The site on this Nudix hydrolase domain-containing protein from Streptomyces poses a mixed chemical problem. Acidic side chains lie alongside aromatic rings and a few basic groups, mostly on loops, and a binder has to make up for the water it displaces from the polar ones.

Target sequence: MAKRQMPMPVEEYIKTLPPLTGCAGVLFTDTNDRPLMLHSIYEGYSWQLPGGMVDHGEDLRSAALREAQEETGLRVSSPMNLLLLEFWHPIPNWPGARVMAVFDGGVLSAHDLANVKLAPDEHDTFACRTWDEWIDLATPAHRRMLLALREARRTGVPGYLVFDAPAGA

Starting design, an 82-residue minibinder: MDERALRPGEGPAQRRGRLRRQARRRLIEAAVERARERADPERRALIEANFPKIVNNLMGFYSGMGLPSPAAQALLDLVSPR

In silico complex, binder last:
């Protein structure tokens, strides 16, 4: 008796599903609770957390750690607890959903900050500023992120945000 | 010149990141070229005139960590599917 096969190979089935990509970042603060941001060299972009896209073989935390090392030269000794998970619905210029995670990189000493080593082909400077200063500069989406990060750091309870939800079908 | 070699003042982590970004740039350049080839003459001329800016804006967008300004979005729209 022949075995019943699935209607299609799993590899073919997976291609019918909506794509989902991940990216991850790290929240560092200085000893005065001021978040570290990196300034993008790309015209039209601004201050951003250390971070980037998840690569093959990585989870969200390992991607965040790798990006922090590549972009700042910092080694993270904290447990990298999750602070925030974001779900981003597809947009015309990015037709798949995105998941973004932000992990707690902990507190940087003056020594750590003095030893930040940027990747000049991506970032030209960095700054630590107060939460309110960053929130005042932020786009609406970044403001939601910053508010959620501050709250998660205060309470120990990770946040969850959804962006770009489609209008009614 | 060996683009894969460490550069002065560059550590191994920075080199890995740079090589990853170089590979991304090549993919982006190819995609922008395909968009140029499919565009009508007016749009093609705008893509050609703004080629380096479009590539750099896509590099920022595909970093995953930022949203474009309105001016950057206008450049991205030249190469976006309709």
């Amino acid at each position: 008796m022949a075995k019943r096969q699935m209607p299609m190979p799993v590899e073919e089935y997976i291609k019918t599903l909506p794509p989902l990509t991940g990216c991850a970042g790290v929240l560092f603060t200085d000893t005065n609770d001021r978040p570290l941001m990196l300034h993008s060299i790309y015209e039209g972009y601004s201050w951003q957390l250390p971070g980037g896209m998840v690569d093959h073989g990585e989870d969200l935390r390992s991607a965040a750690l790798r990006e922090a090392q590549e972009e700042t030269g910092l080694r993270v000794s904290s447990p990298m607890n999750l602070l925030l998970l974001e779900f981003w619905h597809p947009i015309p210029n990015w037709p798949g959903a995105r998941v973004m995670a932000v992990f707690d990189g902990g507190v940087l000493s003056a020594h750590d900050l003095a030893n930040v080593k940027l990747a000049p082909d991506e970032h030209d400077t960095f700054a630590c500023r107060t939460w309110d200063e960053w929130i005042d500069l932020a786009t609406p989406a970044h403001r939601r992120m910053l508010l959620a990060l501050r709250e998660a750091r205060r309470t120990g309870v990770p946040g969850y945000l959804v962006f770009d939800a489609p209008a009614g079908a | 010149m060996d683009e894969r070699a460490l550069r002065p003042g560059e550590g191994p982590a920075q080199r890995r990141g740079r090589l990853r970004r170089q590979a991304r740039r090549r993919l982006i350049e190819a995609a922008v070229e395909r968009a140029r080839e499919r565009a009508d003459p007016e749009r093609r001329a705008l893509i050609e005139a703004n080629f380096p800016k479009i590539v750099n804006n896509l590099m920022g967008f595909y970093s995953g960590m930022g949203l474009p300004s309105p001016a950057a979005q206008a450049l991205l729209d030249l190469v976006s599917p309709r």

All structures and binding outcomes described here were computed rather than measured. Each trial mutated the best binder so far, called the reference, and was compared with it.

## Trial 1: Y62Q

Y62Q did not move predicted binding to the target. In helix 2 of the binder, Tyr62 had rested against target Trp94, whereas glutamine only grazed target Gly52 and Met53. Among other shifts, binder Ser63 gained a hydrogen bond to target Glu122, which may have offset the lost aromatic contact. The starting design remained the reference.

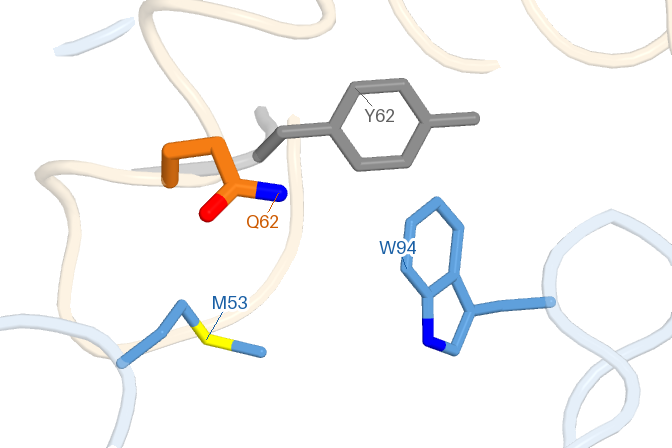
Y62Q is shown with target Met53 and Trp94, with the old side chain in gray, the new one in orange and target residues in blue. Only one of the repeated predictions is pictured each time, with dashes for its possible hydrogen bonds; a bond that most other predictions lack is treated as absent in the text.

## Trial 2: F61L

With F61L in place, predicted binding was stronger than for the reference. Leucine kept this helix 2 position's backbone hydrogen bond to target Tyr45 and its packing against target Trp94, but gave up contact with target Asn93. Binder Met65 also reached target Gly25. A smaller hydrophobic side chain may fit more easily beside the tryptophan ring. F61L was carried forward.

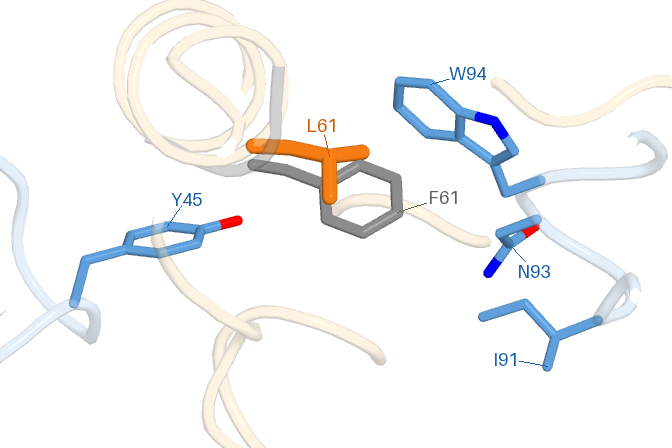
F61L is shown with target Tyr45, Ile91, Asn93 and Trp94.

## Trial 3: N57L+M59L+D77T

N57L+M59L+D77T was computed to be unfavorable. In helix 2, Leu57 kept the backbone hydrogen bond to target Tyr45 and added packing there, while Leu59 lay against target Tyr42 as methionine had. In helix 3, Thr77 lost the aspartate's faint contact with target Asn93.

Binder Lys53 gained a salt bridge to target Glu43, but binder Met65 and Leu67 left target Gly25 and Trp88, respectively. No single mutation could be blamed, and none was kept.

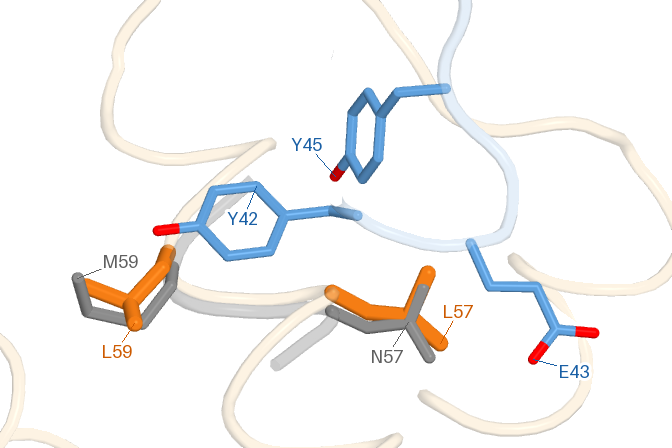
N57L+M59L is shown with target Tyr42, Glu43 and Tyr45.

## Trial 4: N57S

The N57S change helped predicted binding. Serine made the same backbone hydrogen bond from helix 2 to target Tyr45 as asparagine, so the contacts did not explain the gain. A smaller polar side chain may simply be easier to accommodate beside this target loop. N57S joined F61L in the reference.

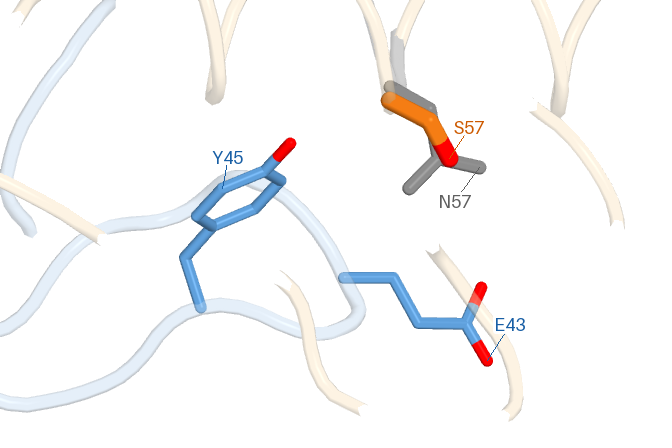
N57S is shown with target Glu43 and Tyr45.

## Trial 5: K53R

Against the reference, K53R likely tied on predicted binding. Lys53, in helix 2, had no lasting target contact, while arginine formed a salt bridge with target Glu43. Meanwhile binder Gln73 lost its hydrogen bond to target Asn93, and binder Leu76 lost its packing on the same residue. The gain and losses may have cancelled, and the reference stayed as it was.

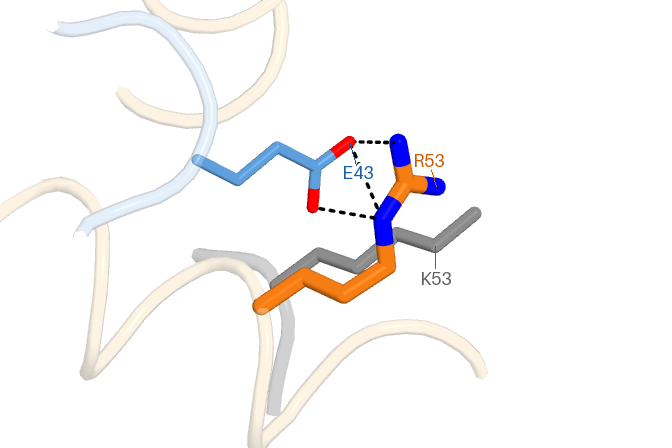
K53R is shown with target Glu43.

## Trial 6: Q22A

In the presence of Q22A, modelled binding appeared unaffected. Neither glutamine nor alanine at this helix 1 position held a contact with the target. Alanine generally suits a helix, but no benefit showed here, and the reference was unchanged.

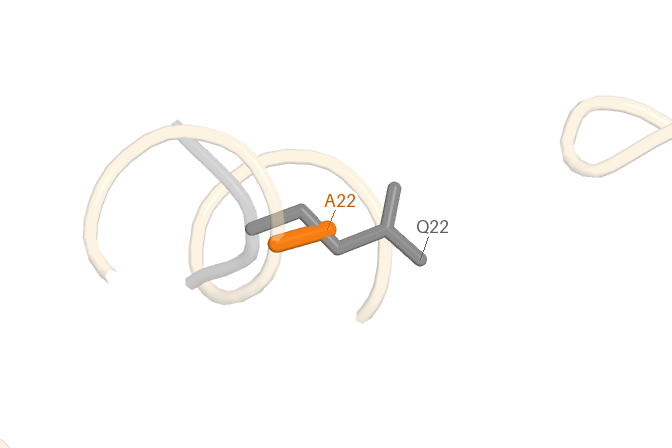
Q22A is shown with no target residue near enough to be drawn.

## Trial 7: L67M

L67M left predicted binding about where it was. In the binder loop between helices 2 and 3, both leucine and methionine lay against target Trp88. The two are hydrophobic and similar in size, so they probably covered the ring about equally well. Leu67 stayed.

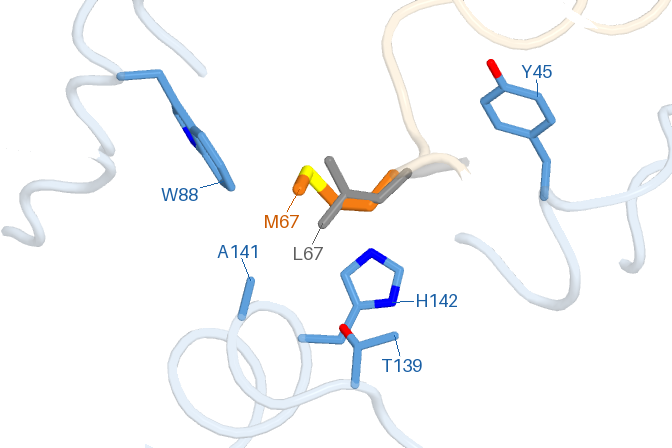
L67M is shown with target Tyr45, Trp88, Thr139, Ala141 and His142.

## Trial 8: R21Y

With R21Y in place, predicted binding was weaker than for the reference. Arg21, in helix 1, had formed salt bridges with target Asp121 and Glu122 and packed against the latter. Tyrosine only brushed that glutamate.

Binder Arg7 picked up a salt bridge to target Asp121, but binder Ala13 and Arg18 lost their packing on target Glu70 and Asp121, respectively. A neutral ring was apparently a poor substitute for a positive charge facing these carboxylates. Arg21 was retained.

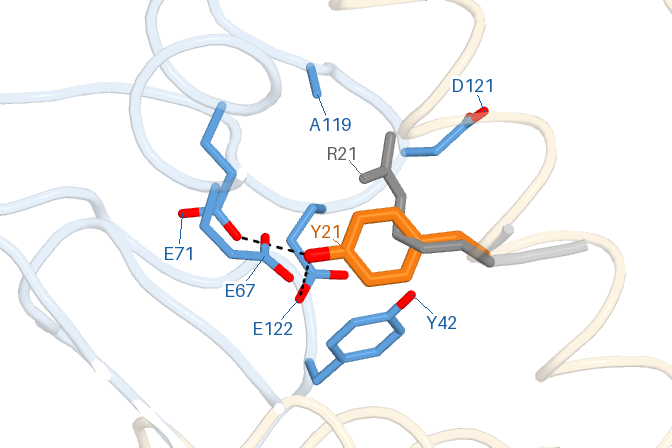
R21Y is shown with nearby target residues, including Tyr42, Asp121 and Glu122.

## Trial 9: Q22A+K53R+L76W

Q22A+K53R+L76W was computed to be favorable. Ala22 remained clear of the target, Arg53 both packed against target Glu43 and formed a salt bridge with it, and Trp76 in helix 3 took over leucine's contact with target Asn93.

The surrounding interface rearranged. Binder Ser57 exchanged its backbone hydrogen bond to target Tyr45 for packing on target Glu43, binder Gly66 gained a backbone hydrogen bond to that tyrosine, and binder Leu67 reached target Ile91. Binder Arg18 and Met65 lost some packing.

Since Q22A and K53R had each been neutral alone, the larger ring at position 76 plausibly contributed. L76W was not tried alone, however, so the gain may have needed the combination. All three mutations were carried forward.

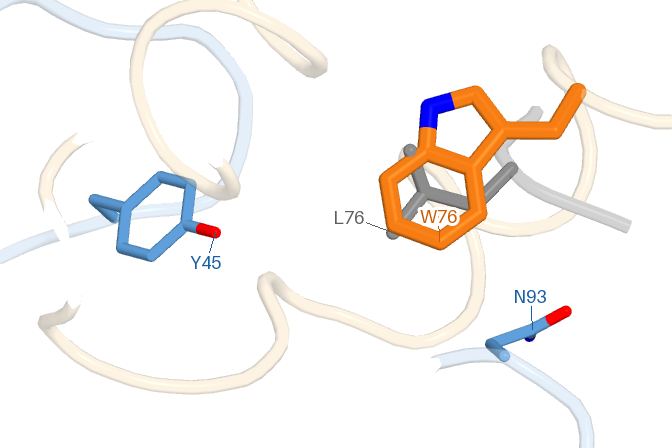
L76W is shown with target Tyr45 and Asn93.

## Trial 10: A13N+R25E+G66L

The A13N+R25E+G66L change hurt predicted binding. In helix 1, Asn13 only skimmed target Gln69 and Glu70, where alanine had packed, and Glu25 lost the arginine's slight contact with target Tyr42. In the binder loop, Leu66 lay against target Trp88 and Arg98 but lacked glycine's backbone hydrogen bond to target Tyr45.

Binder Leu67 also moved from target Ile91 to Trp88, and helix 3 lost contacts with target Glu43 and Asn93. A displaced loop is one possible cause, though the mutations were not separated. The set was dropped.

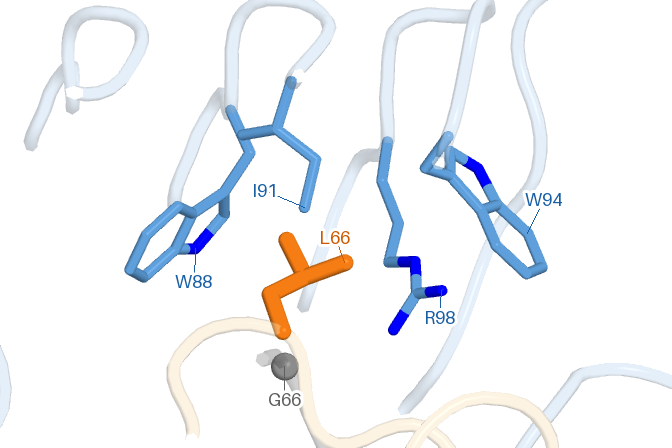
G66L is shown with target Trp88, Ile91, Trp94 and Arg98.

## Trial 11: A72L

Against the reference, A72L likely lost on predicted binding. Ala72, in helix 3, had sat against target Glu43, and leucine extended that contact to target Gly44 and Tyr45. Binder Met65 gained packing too.

However, binder Gly66 lost its hydrogen bond to target Tyr45, and binder Ser57 and Leu67 came away from target Glu43 and Ile91, respectively. The extra bulk may have pushed neighboring segments out of place. Ala72 stayed.

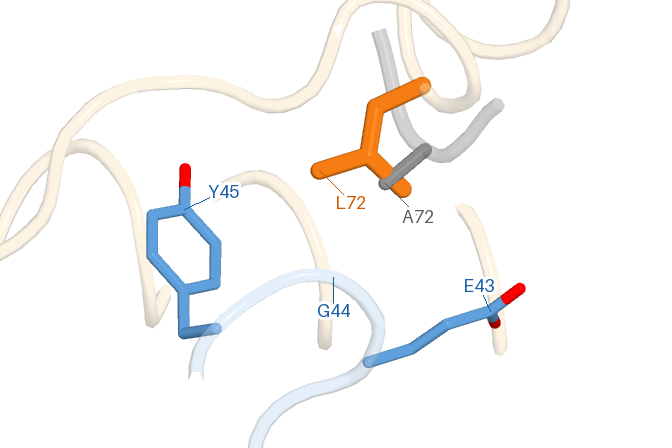
A72L is shown with target Glu43, Gly44 and Tyr45.

## Trial 12: G9D+G17N+R53N

In the presence of G9D+G17N+R53N, modelled binding appeared greatly diminished. Asp9, in a binder loop, only grazed target Lys117, as glycine had. Asn17, in helix 1, gained packing on target Glu70 and a hydrogen bond to target Glu122. Asn53 lost the arginine's salt bridge and packing with target Glu43.

Binder Ser57 also left that glutamate, and binder Gln14 lost its hydrogen bond to the backbone of target Lys117. Removing a positive charge while adding a negative one probably suited this acidic site poorly, but each mutation's share was unresolved. None was kept.

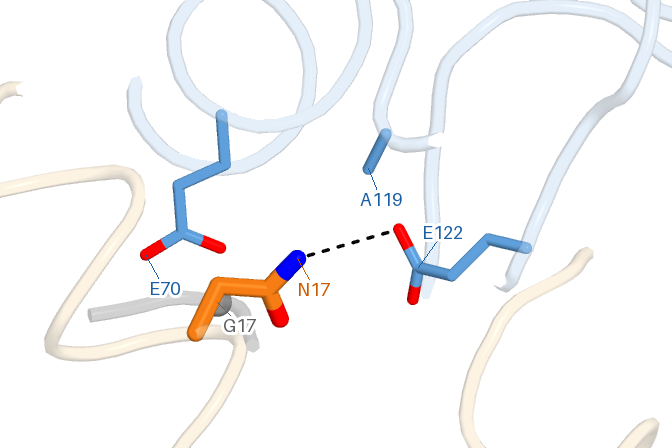
G17N is shown with target Glu70, Ala119 and Glu122.

## Trial 13: G66I

G66I impaired predicted binding to the target. Isoleucine packed against target Ile91, Trp94 and Arg98, and this loop position's backbone hydrogen bond switched from target Tyr45 to Asn93. Binder Gly64 and Met65 made new backbone hydrogen bonds, but binder Tyr62, Met65 and Leu67 lost their packing on target Trp94, Gln48 and Ile91, respectively.

Glycine allows backbone shapes that branched residues resist, and it leaves room for its neighbors. Either property could explain this result and would also fit the earlier trial containing G66L. Gly66 was retained.

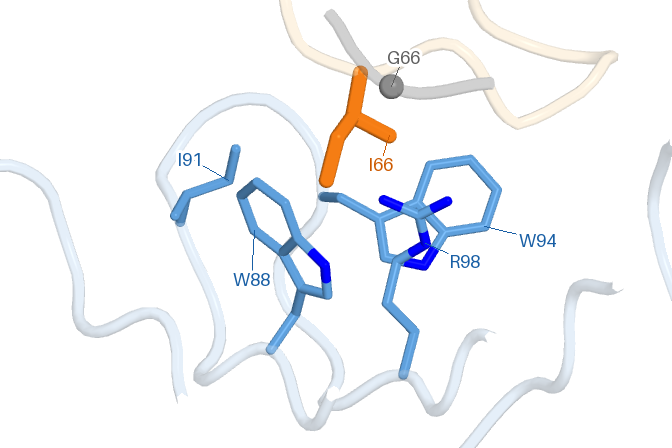
G66I is shown with target Trp88, Ile91, Trp94 and Arg98.

## Trial 14: R18Y+R25I+P68S

With R18Y+R25I+P68S in place, predicted binding was far weaker than for the reference. In helix 1, Tyr18 was as marginal at target Asp121 as arginine had been, and Ile25 lost a faint contact with target Tyr42. In the binder loop, Pro68 had nestled against target Gly44 and Tyr45, while serine scarcely reached the tyrosine.

Binder Arg53 and Ser57 also stopped packing on target Glu43, and binder Tyr62 moved from target Trp94 to Met53. The loss of proline's rigidity and the loss of positive charge may both have mattered, but the trial could not distinguish them. The set was dropped.

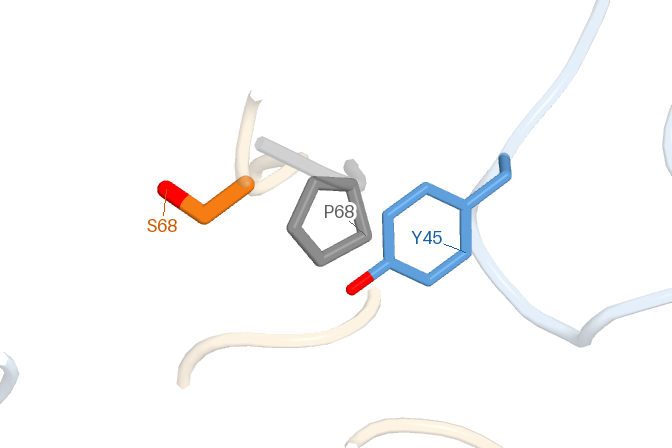
P68S is shown with target Tyr45, with the old binder laid onto the new pose.

## Trial 15: L67N

L67N was computed to be unfavorable. Leucine had packed against target Ile91, whereas asparagine made only glancing contacts, including with target Tyr45, Trp88 and His142. In the same binder loop, Gly66 lost its hydrogen bond to target Tyr45 and Pro68 left target Gly44.

Given that methionine had been tolerated in an earlier reference, this suggested that the position needs a hydrophobic side chain to seat the loop. Leu67 stayed.

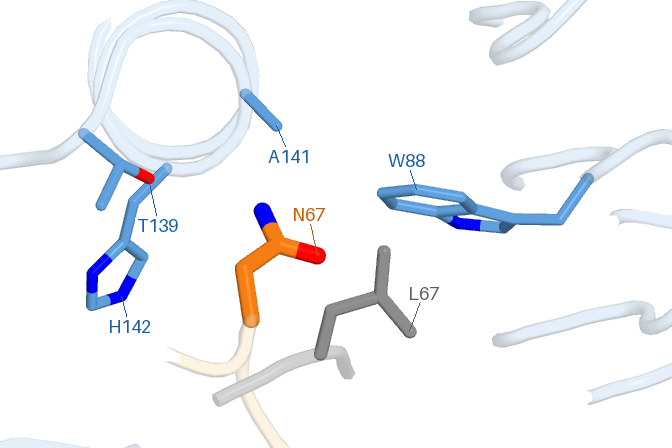
L67N is shown with target Trp88, Thr139, Ala141 and His142, with the old binder laid onto the new pose.

## The final design and what the predictions favored

The best design came from trial 9 and carried Q22A+K53R+N57S+F61L+L76W. Its predicted binding was far better than that of the starting design, and its interface was modelled with confidence.

Final sequence: MDERALRPGEGPAQRRGRLRRAARRRLIEAAVERARERADPERRALIEANFPRIVNSLMGLYSGMGLPSPAAQALWDLVSPR

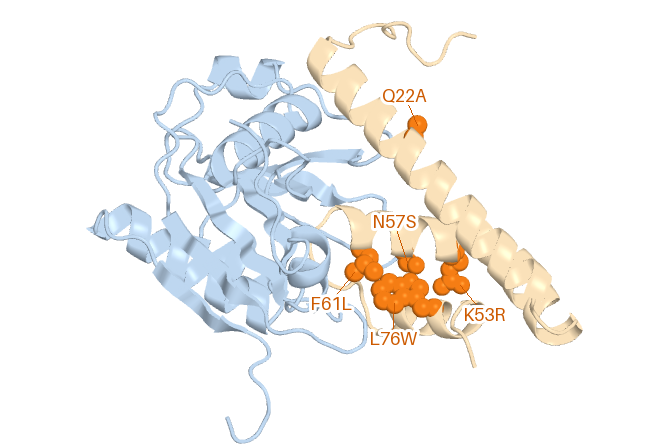
The final complex is shown with the target in pale blue, the binder in pale orange and the side chains that differ from the start as orange spheres.

The predictions favored positive binder side chains facing the target's carboxylates. The clearest case was Arg21, opposite target Asp121 and Glu122. Binder Arg20 paired with target Asp55 and Glu70 but was never varied, and binder Arg53 paired with target Glu43, although that mutation was neutral alone.

Along the target's aromatic loops, the predictions favored leucine over phenylalanine at binder position 61, a small serine at 57, glycine at 66, a hydrophobic residue at 67 and alanine over leucine at 72. Binder Pro68 and Trp76 were supported only by combined mutations, while positions 22 and 62 tolerated the substitutions tried.

The predictions argued against bulk at binder positions 66 and 72, a small polar residue at 67 and the removal of arginines facing acidic groups. Added packing was not enough to improve predicted binding when it came with the loss of the binder loop's existing contacts to target Tyr45 and Ile91.